# Interface edits in a minibinder against bacterial endoribonuclease YbeY

Target, YbeY: MLALDLQLAIEADNLPSQADFERWVSTALTALSQPDKAELTIRITSNDEVQQLNRDYRGKDKPTNVLSFPFEPYEALMAYAGDAAELNLLGDIIIAHDVIVSEAQAQNKPVINHYAHMTLHGVLHLLGYDHIEDDEAQAMEALETQMLAGLGIADPYRVV

Starting binder, 72 residues: MKKKVKIGSVIIEFQIRKFIEKLDDDDDDLDDDEILEKAKEYFLKNKQIKRYIKKRGLSSFKDYLRELIEER

This is the structural model for those sequences.
């Protein structure tokens, strides 16, 4: 069973629901053969907060659309690795609402579809996927496209 | 310089830091021990903090809070 903590640090119309995020995350976990028993936090917040987090924890003083921070076990908890594995703590996803809206408008796509894409993107990062190298980026984009297709969402990387 | 997350969750640590900053902003007369006690009482209700304390002990959580207060 997925334990998703949705934190709304801003007020806005048309925010995805708890059920929307649960459906998107569960789709990603199923597609990647991950245990359904997982825990994560999704925080929807301002550009300023995302920029502060990006600066403080990634060394990049700029806004971004999504930050993903895998859960980092403290040293004593590492000695109890069995307990941590049983909880399957994925980590944190932080989403800059205004960047998501701006990007969706610029790409002429529904805001909720862009949220789905960015949530799947964030989950892949929590699971250790990366897009630093070209082959990694292609693999990650292919997974995102596949998961979005299962949700009925058009390929976000298609050139028209 | 990047910060290393000490308690496992960036969001929780960020929220603790923001709570400490707000206490300083709201009441200039609070000393570090008073700030620590207020943060401890507030965050003891948090599920992830309860798990941390169960595994590491309350003393470790207080030392963690002391470190964050010193870094502000």
């Amino acid at each position: 069973m997925l334990a998703l903590d949705l934190q709304l640090a801003i007020e806005a119309d048309n925010l995805p629901s708890q059920a929307d995020f649960e459906r998107w995350v569960s789709t990603a976990l199923t597609a990647l053969s991950q245990p359904d028993k997982a825990e994560l936090t999704i925080r929807i917040t301002s550009n300023d907060e995302v920029q502060q987090l990006n600066r403080d924890y990634r060394g990049k003083d700029k806004p971004t659309n999504v930050l993903s921070f895998p859960f980092e076990p403290y040293e004593a908890l590492m000695a109890y690795a069995g307990d941590a594995a049983e909880l399957n703590l994925l980590g944190d996803i932080i989403i800059a609402h205004d960047v998501i809206v701006s990007e969706a408008q610029a790409q002429n796509k529904p805001v909720i579809n862009h949220y789905a894409h960015m949530t799947l993107h964030g989950v892949l990062h929590l699971l250790g996927y990366d897009h630093i190298e070209d082959d990694e980026a292609q693999a990650m984009e292919a997974l995102e496209t596949q998961m979005l297709a299962g949700l009925g969402i058009a390929d976000p990387y298609r050139v028209v | 310089m990047k910060k290393k997350v000490k308690i496992g969750s960036v969001i929780i640590e960020f929220q603790i830091r923001k709570f400490i900053e707000k206490l300083d902003d709201d009441d200039d007369d609070l000393d570090d021990d008073e700030i620590l006690e207020k943060a401890k009482e507030y965050f003891l209700k948090n599920k992830q903090i309860k798990r941390y304390i169960k595994k590491r002990g309350l003393s470790s959580f207080k030392d963690y809070l002391r470190e964050l207060i010193e870094e502000r």

The site on YbeY comprised a strand surface (Q7, E39, T41, R43, F69, D92, I94), a helical face running from E49 to Y57, and a loop and helix spanning F71 to Y80. The starting binder addressed the strands and the helical face mainly through its N-terminal loop and helix 1, while its helix 3 lay against target Y74, A76 and L77. All structures and binding outcomes here were computed, not measured.

Each mutant was made from and compared with the baseline, meaning the best design up to that point.

## I11Y

I11Y in the binder was expected to lower affinity for the target. I11, in helix 1, had rested against target T41, R43, D92 and I94, with its backbone hydrogen-bonded to D92. The mutant could not be placed reliably on YbeY, so a poor fit of the larger ring was only an inference. The starting design remained the baseline.

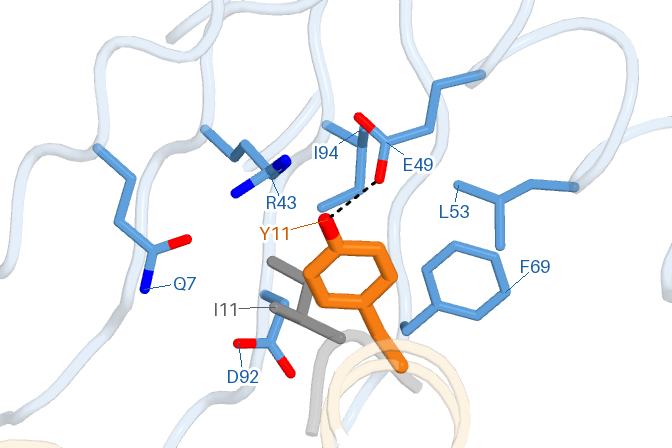
I11Y, with the old side chain in gray, the new one in orange, and target residues including R43, D92 and I94 in blue. Dashes in these pictures mark polar contacts in a single prediction; the discussion ignores those that don't recur across predictions.

## I11L

Predicted binding of the I11L mutant was greatly improved. Leucine kept the contacts with target T41, R43 and D92 and the backbone hydrogen bond, but no longer reached I94. Nearby, binder F14 gained contact with target Y57, and binder V10 lost its backbone bond to target D92. Moving the side-chain branch away from the backbone, which generally suits a helix, may have let helix 1 seat better. I11L was carried forward.

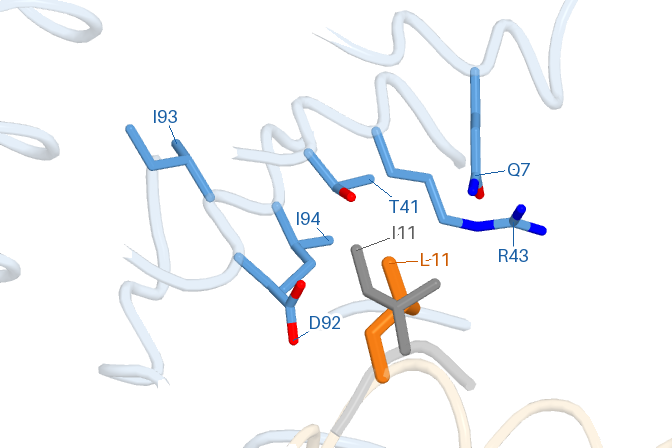
I11L beside target Q7, T41, R43, D92 and I94.

## K40A+I49V+R56A

Relative to the baseline, K40A+I49V+R56A was predicted to favor complex formation. Binder positions 40 (helix 2) and 49 (helix 3) had no consistent target contact before or after, and position 56 (helix 3) only grazed target A76 either way. New contacts appeared elsewhere, joining binder E13, R51 and K55 to target Y57, L89 and L77, respectively. The benefit was probably indirect and could not be assigned to any one edit. All three entered the baseline.

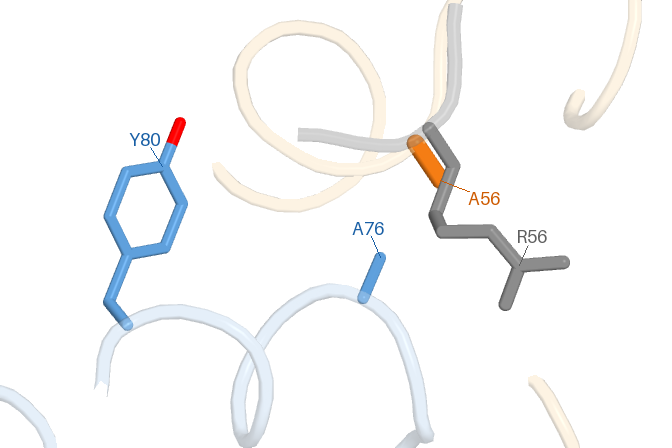
R56A near target A76 and Y80.

## F14I+K18I+Y52F

F14I+K18I+Y52F left the design a much weaker binder in the prediction. In binder helix 1, F14 had covered target E49, Q52, L53 and Y57, and K18 had hydrogen-bonded to target Q52. In helix 3, Y52 had leaned on target Y74. No dependable bound arrangement emerged for the mutant, so the effects of the edits could not be separated, and none was kept.

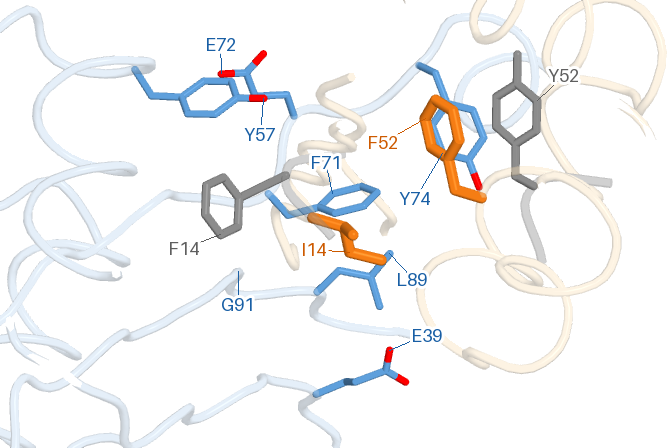
F14I and Y52F laid onto the baseline pose, with target residues including Y57, F71 and Y74.

## G8H

The G8H mutant was expected to bind far more weakly than the baseline. G8, in the binder's N-terminal loop, had made a main-chain hydrogen bond with the backbone of target E72. Histidine met target A76 instead, and the binder shifted, gaining a hydrogen bond from Q48 to target T41 but losing the salt bridge from K47 to target E39. The close backbone approach probably left little room for a side chain. Glycine was retained.

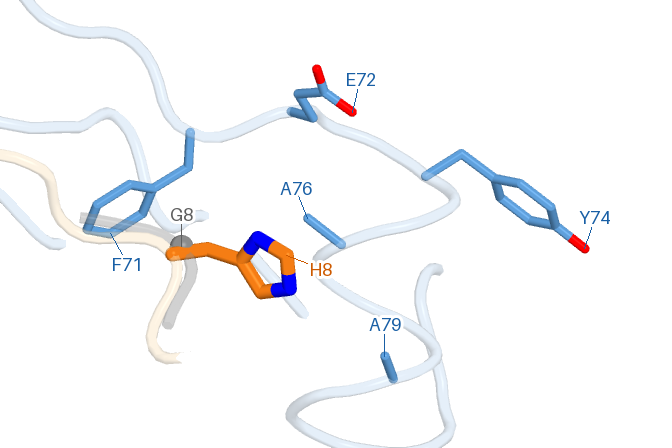
G8H with target F71, E72, Y74 and A76.

## V5N

V5N in the binder was expected to leave affinity essentially intact. This loop position lost its backbone hydrogen bond to target E72, and asparagine found no lasting partner. Binder E13 also stopped lying against target Y57. Neither interaction therefore appeared essential, and the baseline stayed as it was.

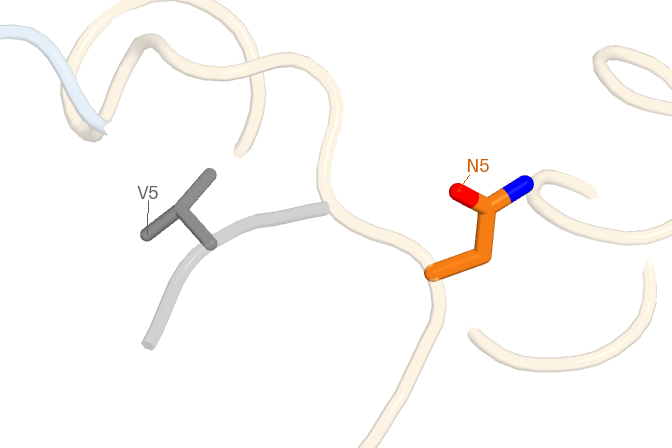
V5N, with the old binder laid onto the new pose and no target residue close enough to be drawn.

## K4M

Predicted binding of the K4M mutant was about unchanged. Lysine and methionine alike only brushed target E72 from the binder's loop, suggesting that the positive charge gained little from this acidic neighbor. The edit was not adopted.

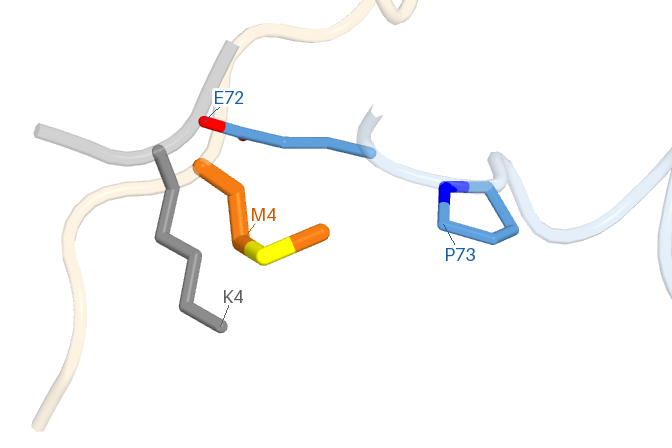
K4M near target E72 and P73.

## F14L

Relative to the baseline, F14L was predicted to strongly disfavor complex formation. From helix 1, leucine still touched target E49 and L53 but not Q52 or Y57. Binder K18 traded its hydrogen bond with target Q52 for a salt bridge with target E49, and binder L11 reached target I94. These gains apparently could not replace a broad aromatic ring lying across the target helix. F14 was retained.

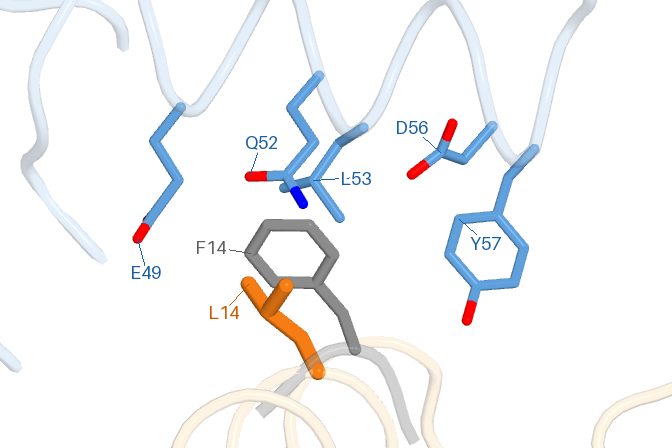
F14L against target E49, Q52, L53 and Y57.

## E13I

E13I made the design a much weaker predicted binder. E13, in helix 1, had both hydrogen-bonded to target Y57 and lain against it, whereas isoleucine scarcely reached it. Binder V5, Y52 and K55 also lost contacts with target E72, Y74 and A76, respectively. A carboxylate can accept a hydrogen bond from a tyrosine hydroxyl and a hydrocarbon cannot, which plausibly explained the loss. E13 stayed.

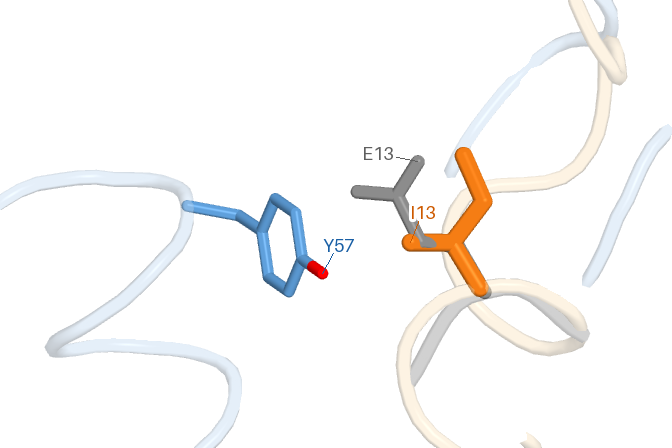
E13I beside target Y57.

## I7W

The I7W mutant was expected to bind about as tightly as the baseline. In the binder's loop, isoleucine had skimmed target F71 and Y74, while tryptophan settled against Y74. Binder Q48 gained hydrogen bonds to target T41 and D92, but binder K47 and R51 lost their salt bridges to target E39. Gains and losses may have cancelled, and the edit was not kept.

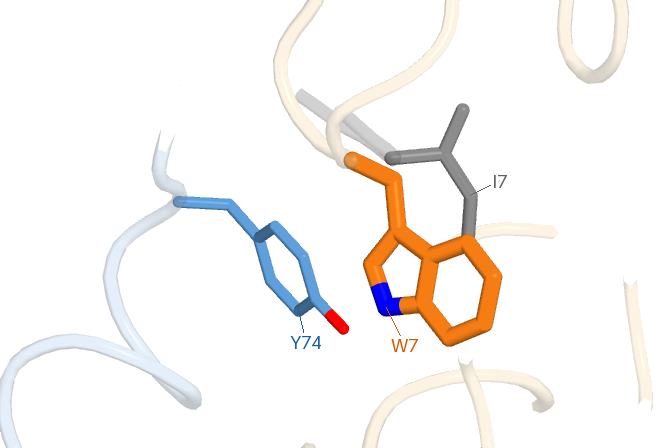
I7W beside target Y74.

## K18L

K18L in the binder was expected to leave affinity much the same. The hydrogen bond from this helix 1 position to target Q52 gave way to a marginal contact. Such bonds often contribute little when water can replace them, as may have been the case here. The baseline kept K18.

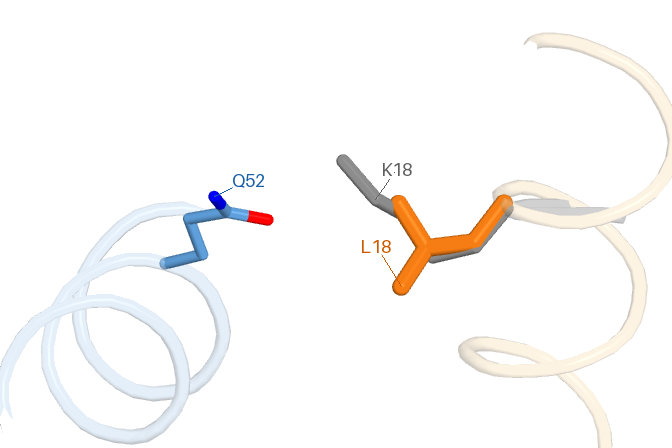
K18L beside target Q52.

## K55L

Predicted binding of the K55L mutant was improved. K55, in helix 3, had lain across target A76, L77 and Y80, and leucine contacted only L77 and Y80. The gain thus seemed to come from better matched chemistry: this largely nonpolar patch would be expected to prefer a hydrocarbon to a side chain whose charged tip needs water. K55L was carried forward.

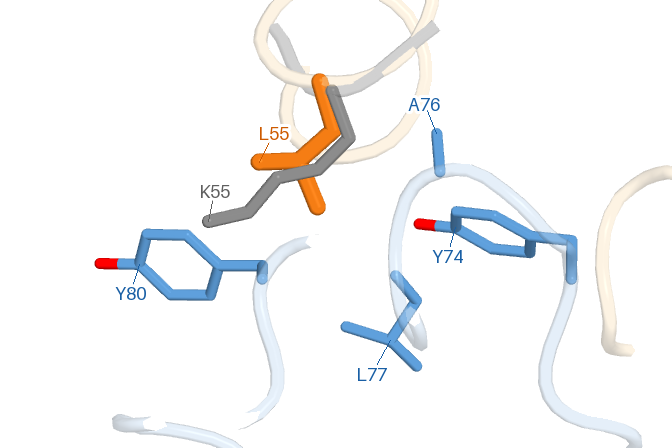
K55L among target Y74, A76, L77 and Y80.

## K4N+S9E+V10D

Relative to the new baseline, K4N+S9E+V10D was predicted to strongly disfavor complex formation. In the binder's loop, K4 had hardly touched target E72, while S9 had hydrogen-bonded to target D92. V10, in helix 1, had nestled against target Y57 and F69. The mutant gave no trustworthy pose. Placing carboxylates beside an aspartate and against aromatic rings was a plausible cause, although no edit was isolated. The set was dropped.

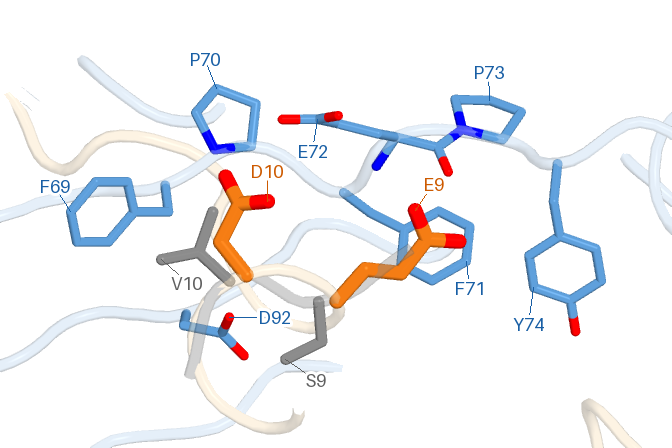
V10D and S9E laid onto the baseline pose, with target residues including F69, E72 and D92.

## F14K

F14K left the design a weaker binder in the model. Of the ring's nonpolar contacts on the target helix, lysine kept only L53, but it hydrogen-bonded to target Q52 and formed a salt bridge with target D56. Binder K18 lost its own bond to Q52. The new polar contacts may have compensated in part, since the predicted penalty was milder than that of F14L. Phenylalanine was again retained.

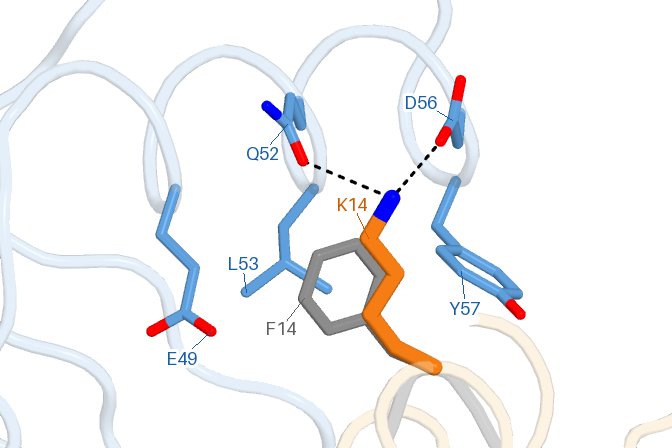
F14K against target Q52, L53, D56 and Y57.

## G8S

The G8S mutant was expected to bind far more weakly than the baseline. Serine touched target F71, E72 and Y74, but the loop's backbone-to-backbone hydrogen bond with E72 disappeared, as did the contacts of binder V5 with that residue. Together with G8H, this suggested that even a small side chain prevented the loop geometry available to glycine. The edit was not kept.

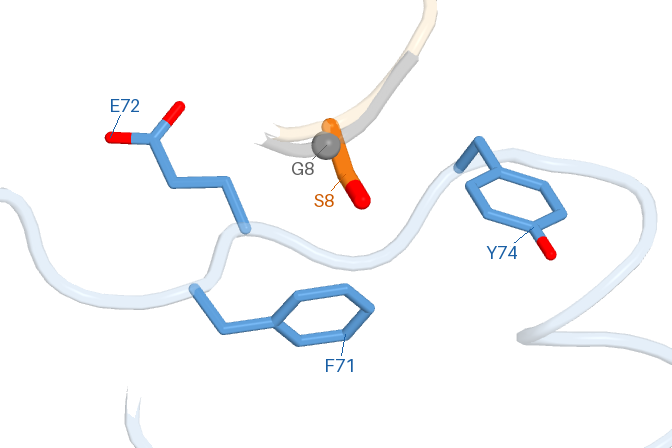
G8S with target F71, E72 and Y74.

## V10I+K47Y+Y52E

V10I+K47Y+Y52E in the binder was expected to lower affinity sharply. In helix 1, I10 kept valine's contacts with target Y57 and F69. In helix 3, Y47 touched target E39 without the former salt bridge, and E52 met target F71 and hydrogen-bonded to target Y74 in place of an aromatic contact. Binder V5 let go of target E72. A more negative helix 3 may have suited this acidic site poorly, but the contacts singled out no edit. The baseline stood.

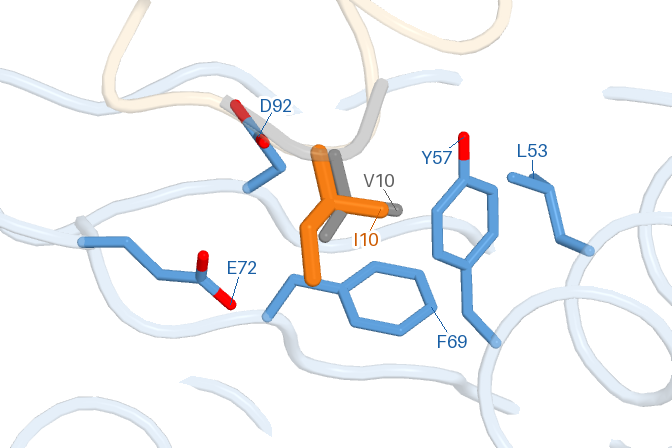
V10I among target L53, Y57, F69, E72 and D92.

## S9F+E13D+F14L

Predicted binding of the S9F+E13D+F14L mutant was severely impaired. Binder position 9 exchanged its hydrogen bond to target D92 for contact with target F71. The shorter D13 still hydrogen-bonded to target Y57, and L14 met target L53 and Y57 but not E49 or Q52. Binder K47 and L55 lost target E39 and Y80, respectively. F14L had been costly alone and probably contributed, while the share of the other edits was unresolved. None was adopted.

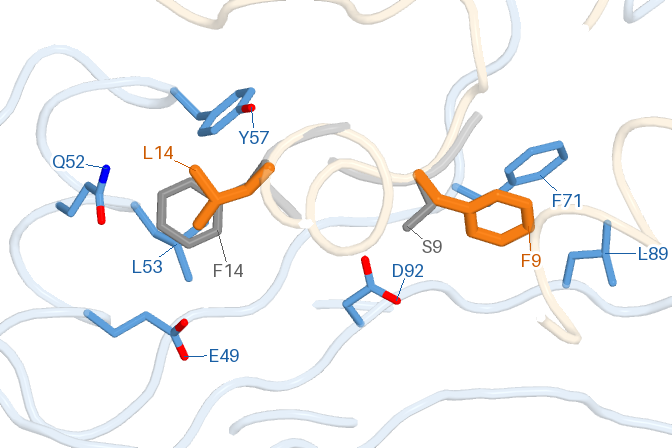
F14L and S9F with target residues including L53, Y57, F71 and D92.

## V5G+Q48R+Y52F

Relative to the baseline, V5G+Q48R+Y52F was predicted to disfavor complex formation. In helix 3, Q48 had made only glancing contacts, whereas arginine formed salt bridges with target E39 and D92 and hydrogen bonds to T41 and the G91 backbone. Binder F52 stayed on target Y74. However, G5 in the loop nearly lost target E72, binder L11 lost its backbone bond to target D92, and binder R51 left target L89. The new polar network apparently did not offset these changes, and the set was not kept.

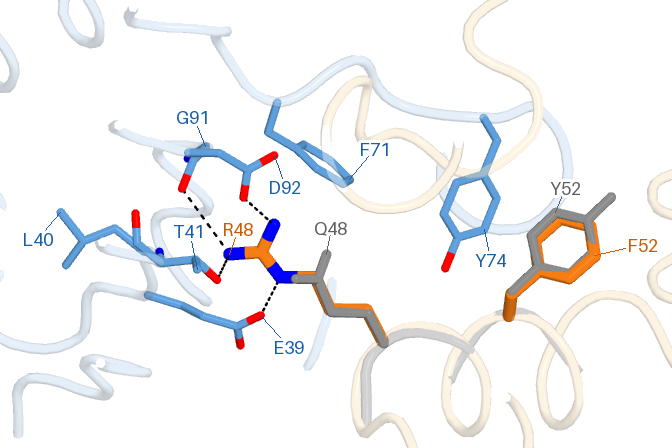
Q48R and Y52F with target residues including E39, T41, Y74, G91 and D92.

## L11Y

L11Y made the design a much weaker predicted binder. Tyrosine hydrogen-bonded to target R43 and E49 and extended to L53, F69 and I94. Yet its backbone no longer bonded to target D92, and binder E13 and V5 lost their hydrogen bonds to target Y57 and E72. The ring may have won its contacts by displacing helix 1, consistent with the outcome of I11Y. Leucine was retained.

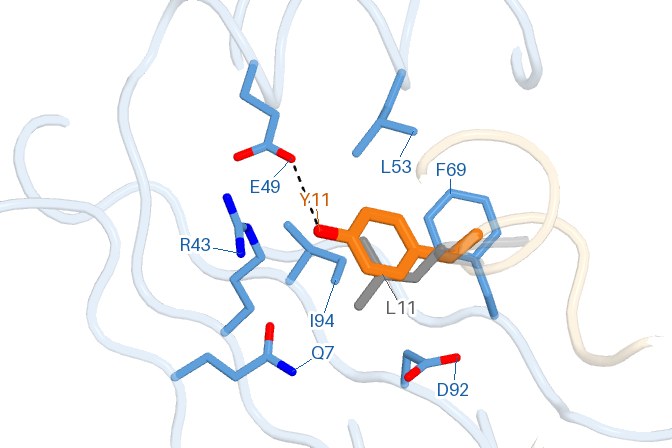
L11Y among target R43, E49, L53, F69, D92 and I94.

## The design carrying I11L+K40A+I49V+K55L+R56A

The best design of the series combined these edits and was predicted to bind far better than the starting binder, with a confidently modelled interface.

Final binder: MKKKVKIGSVLIEFQIRKFIEKLDDDDDDLDDDEILEKAAEYFLKNKQVKRYIKLAGLSSFKDYLRELIEER

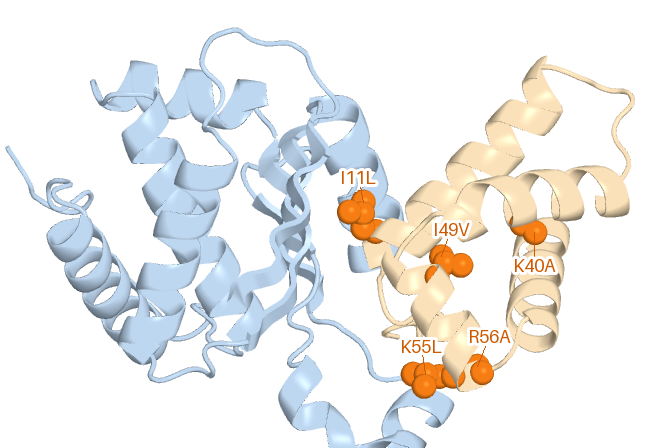
The whole final complex, with the target in pale blue, the binder in pale orange, and side chains that differ from the start as orange spheres.

## What the predictions favored against YbeY

The predictions favored an interface built on binder helix 1 and the loop before it. Position 8 called for glycine, whose backbone paired with that of target E72. Position 11 did best with leucine over target T41, R43 and D92, position 13 with a hydrogen-bond acceptor for target Y57, and position 14 with phenylalanine across target E49, Q52, L53 and Y57. On binder helix 3, leucine was preferred to lysine at position 55, facing target L77 and Y80.

Support was less direct for binder S9 at target D92, V10 at target Y57 and F69, K47 at target E39, and Y52 at target Y74, because these were changed only in combinations. Binder positions 4, 5, 7 and 18 each tolerated the substitution tested alone.

The predictions argued against a side chain at binder position 8, tyrosine at 11, isoleucine at 13, loss of the ring at 14 and, more tentatively, acidic residues at 9, 10 and 52. Additional contacts did not by themselves raise predicted affinity, particularly when existing backbone hydrogen bonds to target E72 and D92 were lost along the way.